# Nanobody substitutions at an MpsC domain interface

The target is Na+-translocating membrane potential-generating system MpsC domain-containing protein, from Alphaproteobacteria.

Target sequence: METVRTIDGEIEDIRDRISSTGDSVCELHLITSGGKEKCFAYADKATIVQNLLKKMQELATRNGVAHIKELHVRVEVTGIVKNQSSSKDLIVTAVKIQQ

Starting nanobody binder, numbered sequentially: QVQLVESGGALVQPGGSLRLSCAASGFYSNILVVRWYRQAPGKEREWVAAISRLSDDITYEDSVKGRFTISRDDARNTVYLQMNSLKPEDTAVYYCAATAFPNTNSPPLELGKTHWGQGTQVTVSS

Predicted structure:
């Protein structure tokens, strides 16, 4: 059973990779009130997180900071949690940049 | 207004080399990832290589590793595929595809959109 979850946190890091099959895979690492959270985005949903990464890199350059976590940008992430015995990773379906 | 143009396809003998170009006019700065695909007659299109403009990550399909090299020249808005040690099974129409975002800041963030070139023919025959 899949459940929809929305979480809210500050961007700690964003990682962008290309898998061995040529698909994009992104990780969005957040600091939330409940601790650190990792969100994963795959295939065409990875393009949402890639767009976020591009915006954060541009903002970091404009503000003269070395790492995007220094921007203290908050996001709302909506995703799916699949019931698995060892993992509650959030699979991203939408991201909204907050004020 | 957005265009991808492949070039460099030719007829070559087995063991030969070619360099393909994928030039992106009007939108290169918005590109997230560029991928090369190929399609042989009667076959489905298959992925060959990819490069991220965000992280500089590069990945190849297994059958081309060590023979093909993807690279980019941001000053010329162009991505290349250097193909060495060509084999008859490399014969195909080669396409570049660029995934770019639609230039919107509206929340929520939108999906990237993939743009395709028209393709360039590579033929490897003795």
């Amino acid at each position: 059973m899949e459940t929809v979850r929305t979480i809210d946190g500050e961007i700690e890091d964003i990682r962008d990779r290309i898998s061995s099959t040529g698909d994009s895979v992104c990780e969005l690492h957040l600091i939330t009130s409940g601790g650190k959270e990792k969100c994963f985005a795959y295939a065409d949903k990875a393009t949402i997180v890639q767009n976020l990464l591009k915006k954060m890199q541009e903002l970091a350059t404009r503000n003269g900071v070395a790492h995007i976590k220094e921007l203290h940008v908050r996001v709302e992430v909506t995703g799916i949690v699949k019931n698995q015995s060892s993992s509650k990773d959030l699979i991203v379906t939408a991201v909204k940049i907050q004020q | 207004q957005v265009q991808l143009v492949e070039s460099g396809g030719a007829l070559v003998q087995p063991g030969g080399s070619l360099r393909l170009s994928c030039a992106a006019s009007g939108f290169y700065s918005n590109i997230l990832v560029v991928r090369w695909y190929r399609q042989a007659p009667g076959k489905e299109r298959e992925w060959v290589a990819a490069i991220s403009r965000l992280s500089d990550d590069i990945t190849y399909e297994d059958s081309v590793k060590g023979r093909f090299t993807i690279s980019r020249d941001d000053a010329r808005n162009t991505v290349y595929l250097q193909m060495n040690s060509l084999k008859p099974e490399d014969t195909a129409v080669y396409y570049c595809a660029a995934t770019a975002f639609p230039n919107t800041n509206s929340p929520p963030l939108e999906l990237g959109k993939t743009h395709w070139g028209q393709g360039t023919q590579v033929t490897v025959s003795s």

All structures and effects on binding here are computed predictions, not measurements.

## Contacts with the target's strands and helices

Q: After Val33 to Leu, Ser52 to Thr and Pro107 to Glu, how well does this binder bind? In the starting design, Val33 grazes the target's Ile18, Ser52 meets Ile18 and hydrogen-bonds to its Asp16, and Pro107 rests on its Lys96.

A: Probably less well, so the starting design remains the template, the best design so far. Thr52 and Glu107 keep those contacts and Leu33 presses on the target's Ile18, but the binder's Thr59 loses its hydrogen bond to that residue's backbone, perhaps through crowding.

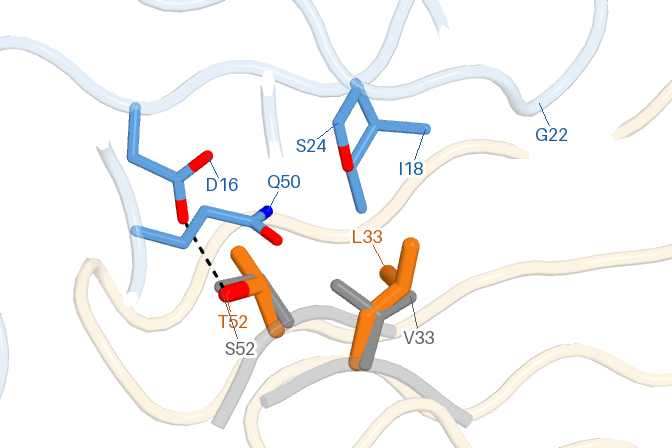
Ser52 to Thr and Val33 to Leu near the target's Asp16 and Ile18, with old side chains gray, new ones orange and target residues blue. These views use one predicted model apiece and draw its polar contacts as dashes; the text goes by what most predictions agree on, which may be fewer bonds.

Q: Would Leu54 to Lys, Phe101 to Asn and Leu109 to Val strengthen the binder's grip? Leu54 lies against the target's Gln50, Leu53 and Lys54, Phe101 against its Asn51 and Lys54, and Leu109 among its Leu52, Lys55, Val95 and Ile97.

A: No, the predicted grip is far weaker, and no reliable binding arrangement emerges. Losing so much nonpolar surface is a plausible cause, though no single substitution can be blamed.

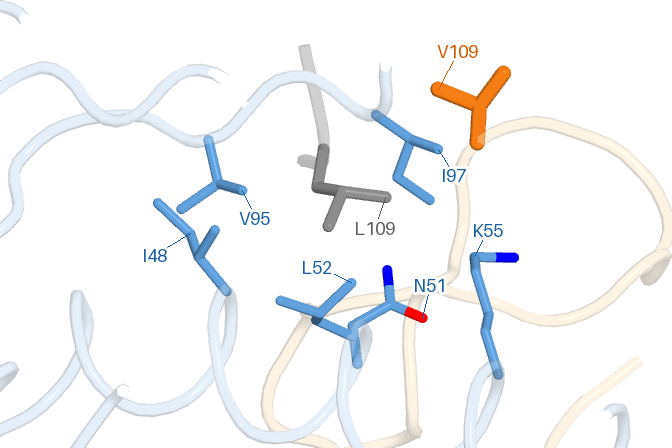
Leu109 to Val, overlaid on the template's pose, near the target's Leu52, Val95 and Ile97.

Q: Suppose Leu111 to Trp is introduced into the binder. What happens to binding? Leu111 sits against the target's helical residues Asp44, Lys45 and Ile48.

A: It probably weakens greatly. Trp111 still meets the target's Lys45 and Ile48, and trades Asp44 for Thr47. That exchange hardly explains the drop, but the double ring may be too bulky here.

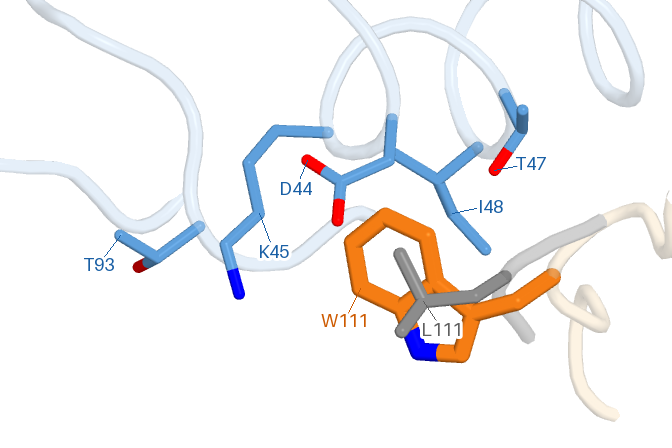
Leu111 to Trp beside the target's Asp44, Lys45, Thr47 and Ile48.

Q: If Asp57 to Asn, Leu111 to Ile and Gly112 to Ser are adopted, are they worth keeping? Asp57 hydrogen-bonds to the target's Ile18 backbone, Leu111 leans on its helix, and the Gly112 backbone bonds to its Thr47.

A: No, predicted binding declines steeply, and the candidate cannot be placed with confidence. A differently branched side chain at 111 or an added one at 112 might fit the helix poorly, but Asn57 could also contribute.

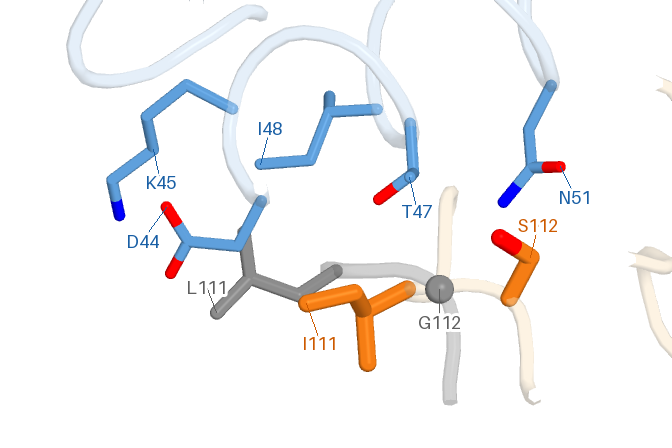
Leu111 to Ile and Gly112 to Ser near the target's Thr47 and Ile48.

## CDR1 and CDR2

Q: Would Ser29 to Tyr, Thr59 to Ile and Pro107 to Glu make the binder better? The Ser29 backbone hydrogen-bonds to the target's Lys54, Thr59 bonds to its Ile18 backbone and touches its Ser20, and Pro107 meets its Lys96.

A: Probably not; it looks worse. Glu107 stays on the target's Lys96, but Tyr29 finds no lasting partner, and Ile59, lacking a hydroxyl, only rests against Ile18. The binder's Leu54 also loses its backbone bond to the target's Gln57. These missing hydrogen bonds may explain the decline.

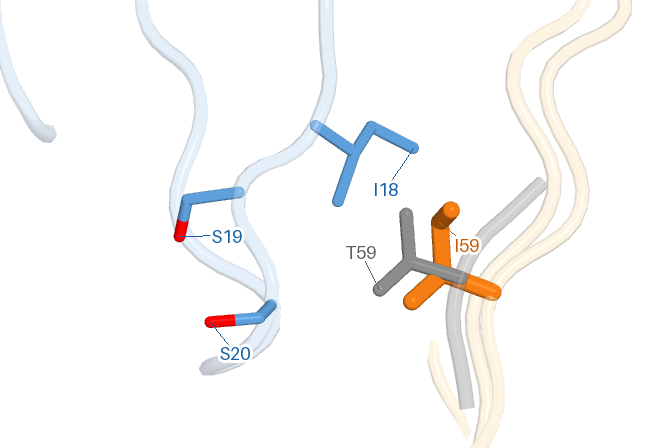
Thr59 to Ile beside the target's Ile18, Ser19 and Ser20.

Q: After Asn30 to Thr, Ala50 to Val and Thr59 to Tyr, how well does this binder bind? Asn30 brushes the target's Lys54, while Ala50 and Thr59 both contact its Ile18.

A: Probably far less well, with no dependable pose. Two enlarged side chains may leave too little room for the target's strand.

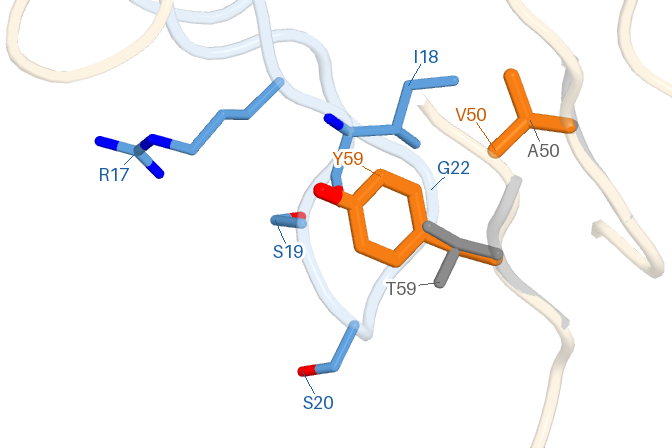
Thr59 to Tyr and Ala50 to Val, overlaid on the template's pose, near the target's Ile18 and Ser20.

Q: Would Ser52 to Pro strengthen the binder's grip? Ser52 hydrogen-bonds to the target's Asp16 and lies against its Ile18.

A: No, the modelled grip weakens sharply, and the binder's placement becomes uncertain. Proline removes the hydroxyl and restricts the backbone, which may distort CDR2.

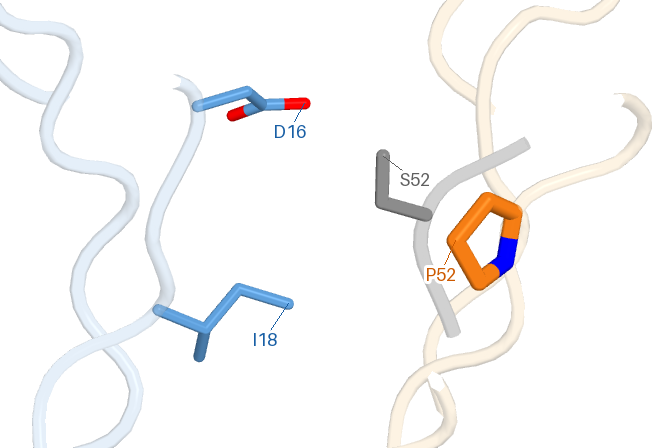
Ser52 to Pro beside the target's Asp16 and Ile18.

Q: Suppose Ser29 to Tyr is introduced alone. What happens to binding? Ser29 reaches the target's Lys54 through a backbone hydrogen bond.

A: It probably weakens a great deal, and no trustworthy pose is found. The ring might disturb CDR1, but the contacts do not explain why the earlier candidate containing Tyr29 suffers less.

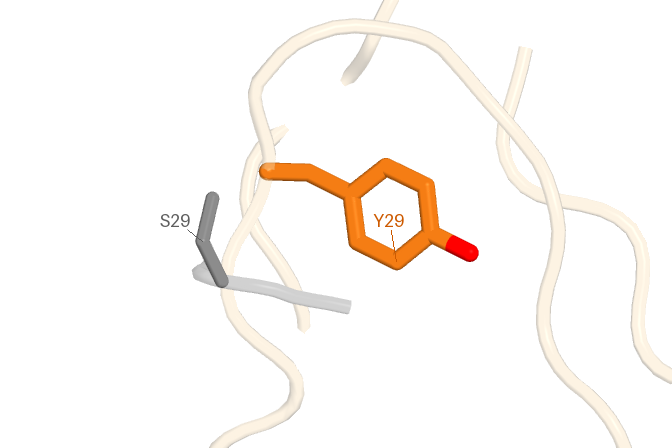
Ser29 to Tyr, overlaid on the template's pose, with no target residue close enough to draw.

## CDR3 and CDR2 beside the strands

Q: If Pro108 to Ile is adopted, is it worth keeping? Pro108 only skims the target's Val95 and Lys96.

A: Yes, predicted binding improves, and this candidate becomes the template. Ile108 settles against the target's Lys96, while the binder's Pro107 now contacts the target's Ile97 and bonds to it backbone to backbone. Removing proline's constraint may let CDR3 pair more closely with this strand.

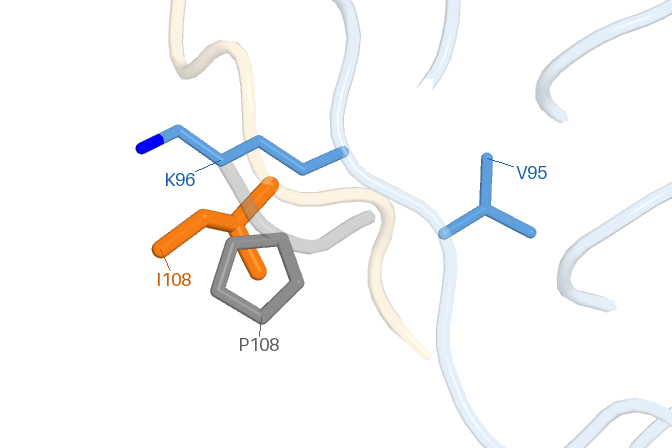
Pro108 to Ile beside the target's Val95 and Lys96.

Q: Would Ser29 to Leu, Asp57 to Tyr and Leu111 to Gln make the binder better? Ser29 now grazes the target's Lys54, Asp57 meets its Arg17 and bonds to its Ile18 backbone, and Leu111 covers its Asp44, Lys45 and Ile48.

A: Probably not; it looks far worse and has no convincing pose. Bulk at 29 or 57, or polarity at 111, could each be responsible.

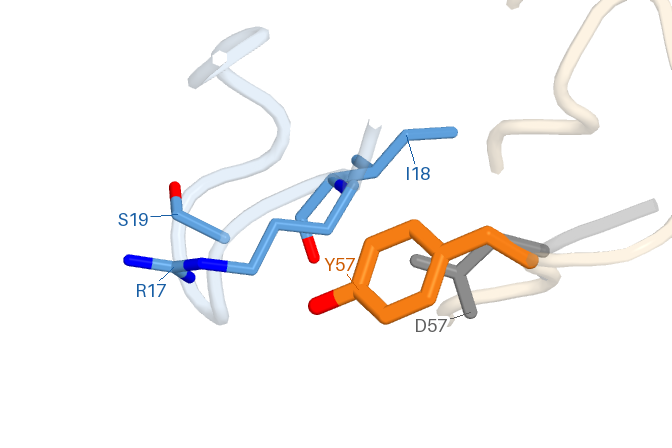
Asp57 to Tyr, overlaid on the template's pose, near the target's Arg17, Ile18 and Ser19.

Q: After Ile51 to Leu, Ser55 to Val and Leu111 to Phe, how well does this binder bind? Ile51 scarcely reaches the target's Ile18, Ser55 hydrogen-bonds to its Asp16, and Leu111 rests on its Asp44, Lys45 and Ile48.

A: Probably better, and all three enter the template. Leu51 makes no consistent contact, Val55 touches the target's Asp16 without bonding, and the binder's Ser52 and Asp57 lose hydrogen bonds too. However, Phe111 lies on the target's Lys45 and Ile48, and the binder's Leu109 now also reaches Ile48. Better nonpolar packing may outweigh the losses, though Phe111 is not tested alone.

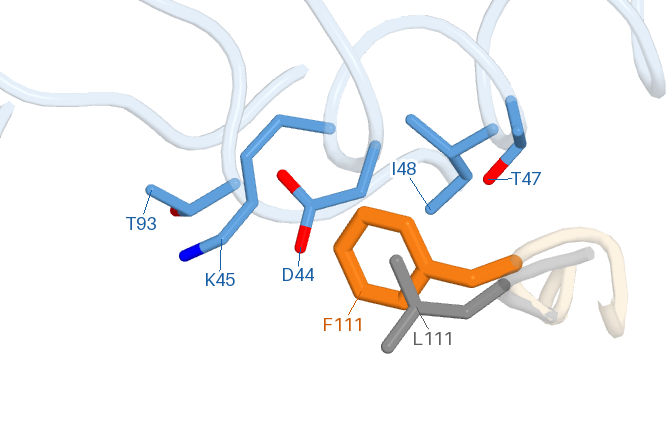
Leu111 to Phe beside the target's Lys45 and Ile48.

## The helical face and its surroundings

Q: Would Arg35 to Gln, Leu54 to His and Phe111 to Val strengthen the binder's grip? Arg35 hydrogen-bonds to the target's Gly22 and Ser24, Leu54 contacts its Gln50, Leu53 and Lys54, and Phe111 its Lys45 and Ile48.

A: No, the computed grip is much weaker, and the binder shifts position. Gln35 hardly reaches the target's Gly22, His54 bonds to its Gln57 but leaves its Gln50 and Leu53, and Val111 meets its Asp44 and Ile48. Lost arginine bonds and reduced nonpolar cover may both matter.

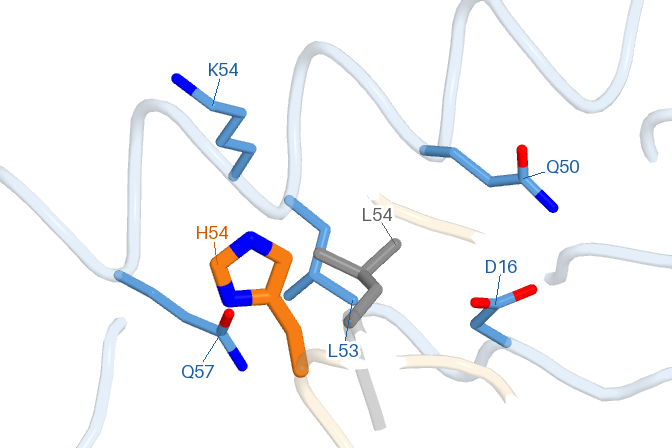
Leu54 to His near the target's Gln50, Leu53, Lys54 and Gln57.

Q: Suppose Leu51 to Ile, Phe101 to Glu and Phe111 to Pro are introduced. What happens to binding? Leu51 has no regular partner, Phe101 spans the target's Thr47, Gln50, Asn51 and Lys54, and Phe111 meets its Lys45 and Ile48.

A: It probably weakens. Glu101 forms salt bridges with the target's Lys54 and Lys55, Ile51 brushes its Ile18, and Pro111 retains only its Ile48. Surface salt bridges compete with water and may not repay the packing lost at 111.

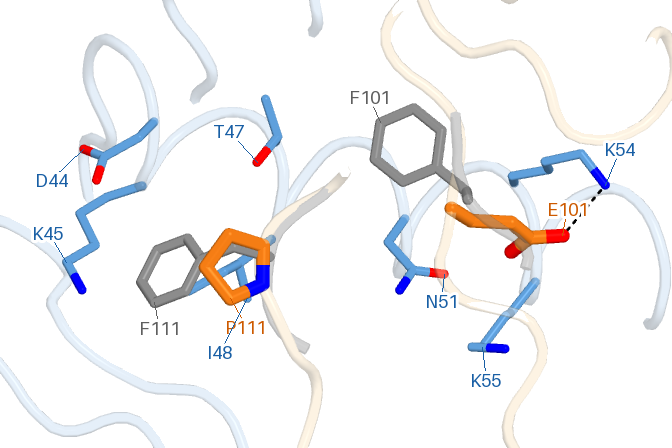
Phe101 to Glu and Phe111 to Pro near the target's Ile48, Lys54 and Lys55.

Q: If Val55 to Ser, Asp57 to Ser and Phe101 to Pro are adopted, are they worth keeping? Val55 touches the target's Asp16, Asp57 skims its Arg17 and Ile18, and Phe101 lies along its helix from Thr47 to Lys54.

A: Yes, binding is expected to improve, and this becomes the template. Ser55 restores hydrogen bonds to the target's Asp16, and Ser57 meets its Arg17 and bonds to its Ile18 backbone. Pro101 touches only the target's Asn51, but the binder's Asn30 and Leu32 gain helix contacts. Small hydroxyl side chains may suit the strand while proline makes room for CDR1, though their shares cannot be separated.

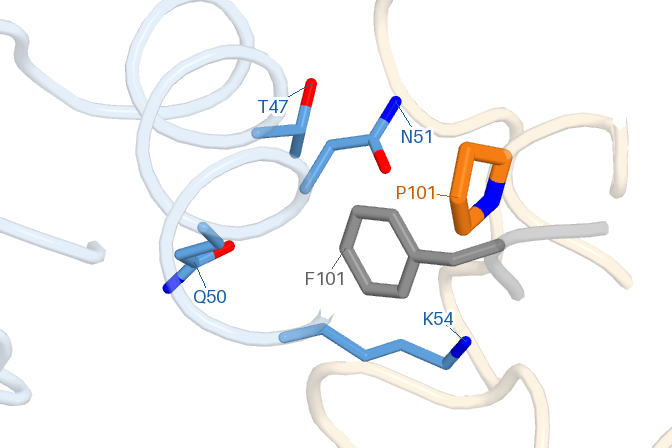
Phe101 to Pro near the target's Thr47, Gln50, Asn51 and Lys54.

Q: Would Ser52 to Ile, Leu54 to Tyr and Phe111 to Thr make the binder better? Ser52 bonds to the target's Asp16, Leu54 rests on its Gln50, Leu53 and Lys54, and Phe111 on its Lys45 and Ile48.

A: Probably not; it looks worse. Tyr54 gains a hydrogen bond to the target's Asp16, but binder positions 52 and 55 lose theirs. Thr111 meets only the target's Asp44, and the binder's Arg53 approaches the target's Lys54. Lost bonds, an uncovered Ile48 and charge repulsion could all contribute.

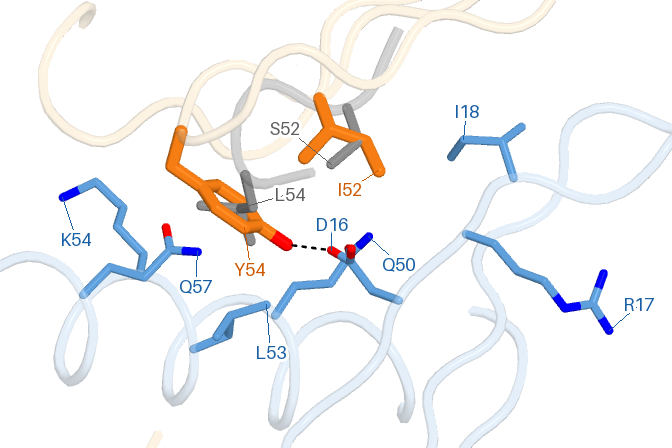
Leu54 to Tyr and Ser52 to Ile near the target's Asp16, Ile18 and Lys54.

Q: After Thr99 to Asp, Ile108 to Thr and Leu109 to Ile, how well does this binder bind? Thr99 touches the target's Thr47, Ile108 its Lys96, and Leu109 its Ile48, Leu52, Lys55, Val95 and Ile97.

A: Probably about as well as before, so the template stays. Asp99 keeps its contact and Thr108 eases away from the target's Lys96. Ile109 retains leucine's partners and the backbone bond to the target's Val95, and adds its Asn51, which may be why little changes.

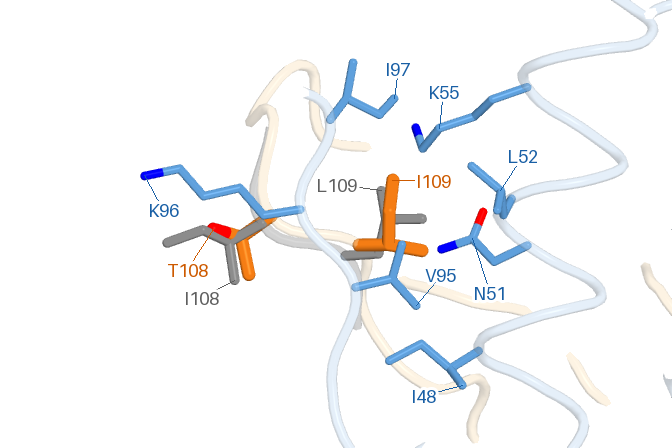
Leu109 to Ile and Ile108 to Thr near the target's Leu52, Val95, Lys96 and Ile97.

Q: Would Asn30 to Ser, Pro101 to Phe and Ile108 to Pro strengthen the binder's grip? Asn30 hydrogen-bonds to the target's Lys54, Pro101 meets its Asn51, and Ile108 its Lys96.

A: No, the predicted grip weakens severely. Phe101 adds contact with the target's Lys54, but Ser30 and Pro108 make only glancing contacts. The binder's Leu32 leaves the target's Thr47 and Gln50, and Pro107 loses its backbone bond to the target's Ile97. Undoing earlier gains at both helix and strand is the likely cause.

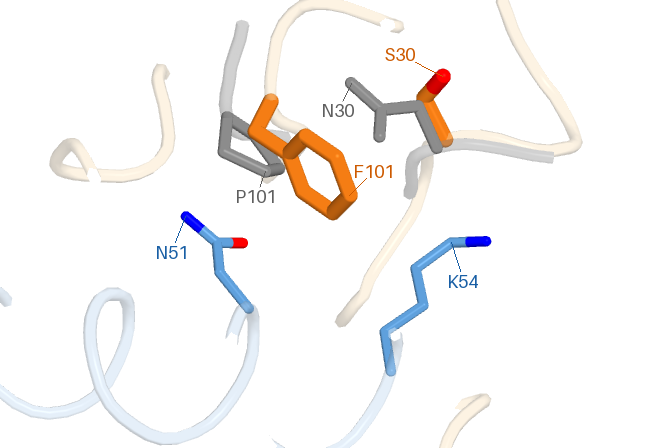
Pro101 to Phe and Asn30 to Ser near the target's Asn51 and Lys54.

## The whole interface

The best design carries Ile51 to Leu, Asp57 to Ser, Phe101 to Pro, Pro108 to Ile and Leu111 to Phe. It is predicted to bind far better than the start, with a confidently modelled interface.

Final sequence: QVQLVESGGALVQPGGSLRLSCAASGFYSNILVVRWYRQAPGKEREWVAALSRLSDSITYEDSVKGRFTISRDDARNTVYLQMNSLKPEDTAVYYCAATAPPNTNSPILEFGKTHWGQGTQVTVSS

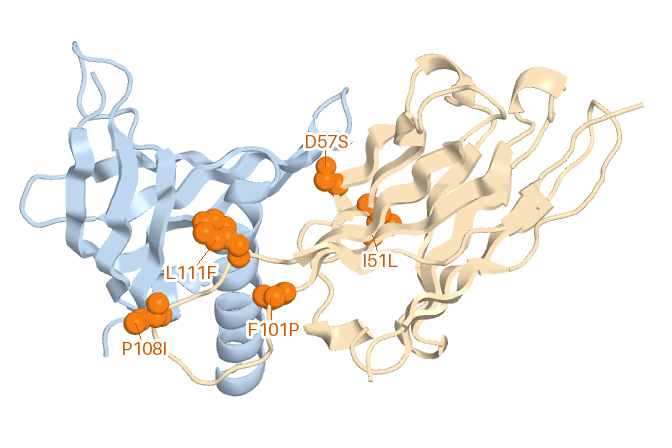
The final complex, with the target pale blue, the binder pale orange and side chains that differ from the start as orange spheres.

Along the target's Val95 to Ile97 strand, the predictions favor backbone pairing through binder positions 107 and 109, with isoleucine rather than proline between them. Around the target's Ile48 and Leu52, they favor nonpolar side chains: leucine or isoleucine at 109 and, apparently, phenylalanine at 111. The binder's Asn30, Leu32, Leu54 and compact Pro101 cover more of the helix.

Along the target's Asp16 to Ser24 stretch, they favor small hydroxyl side chains at binder positions 52, 55, 57 and 59, a small Ala50, and the long hydrogen-bonding reach of Arg35.

The clearest binder residues to avoid are Tyr29, Pro52 and Trp111, each strongly disfavored alone. Small or polar residues at 111 and added bulk around the target's Ile18 also look unfavorable, though that evidence comes only from combined substitutions.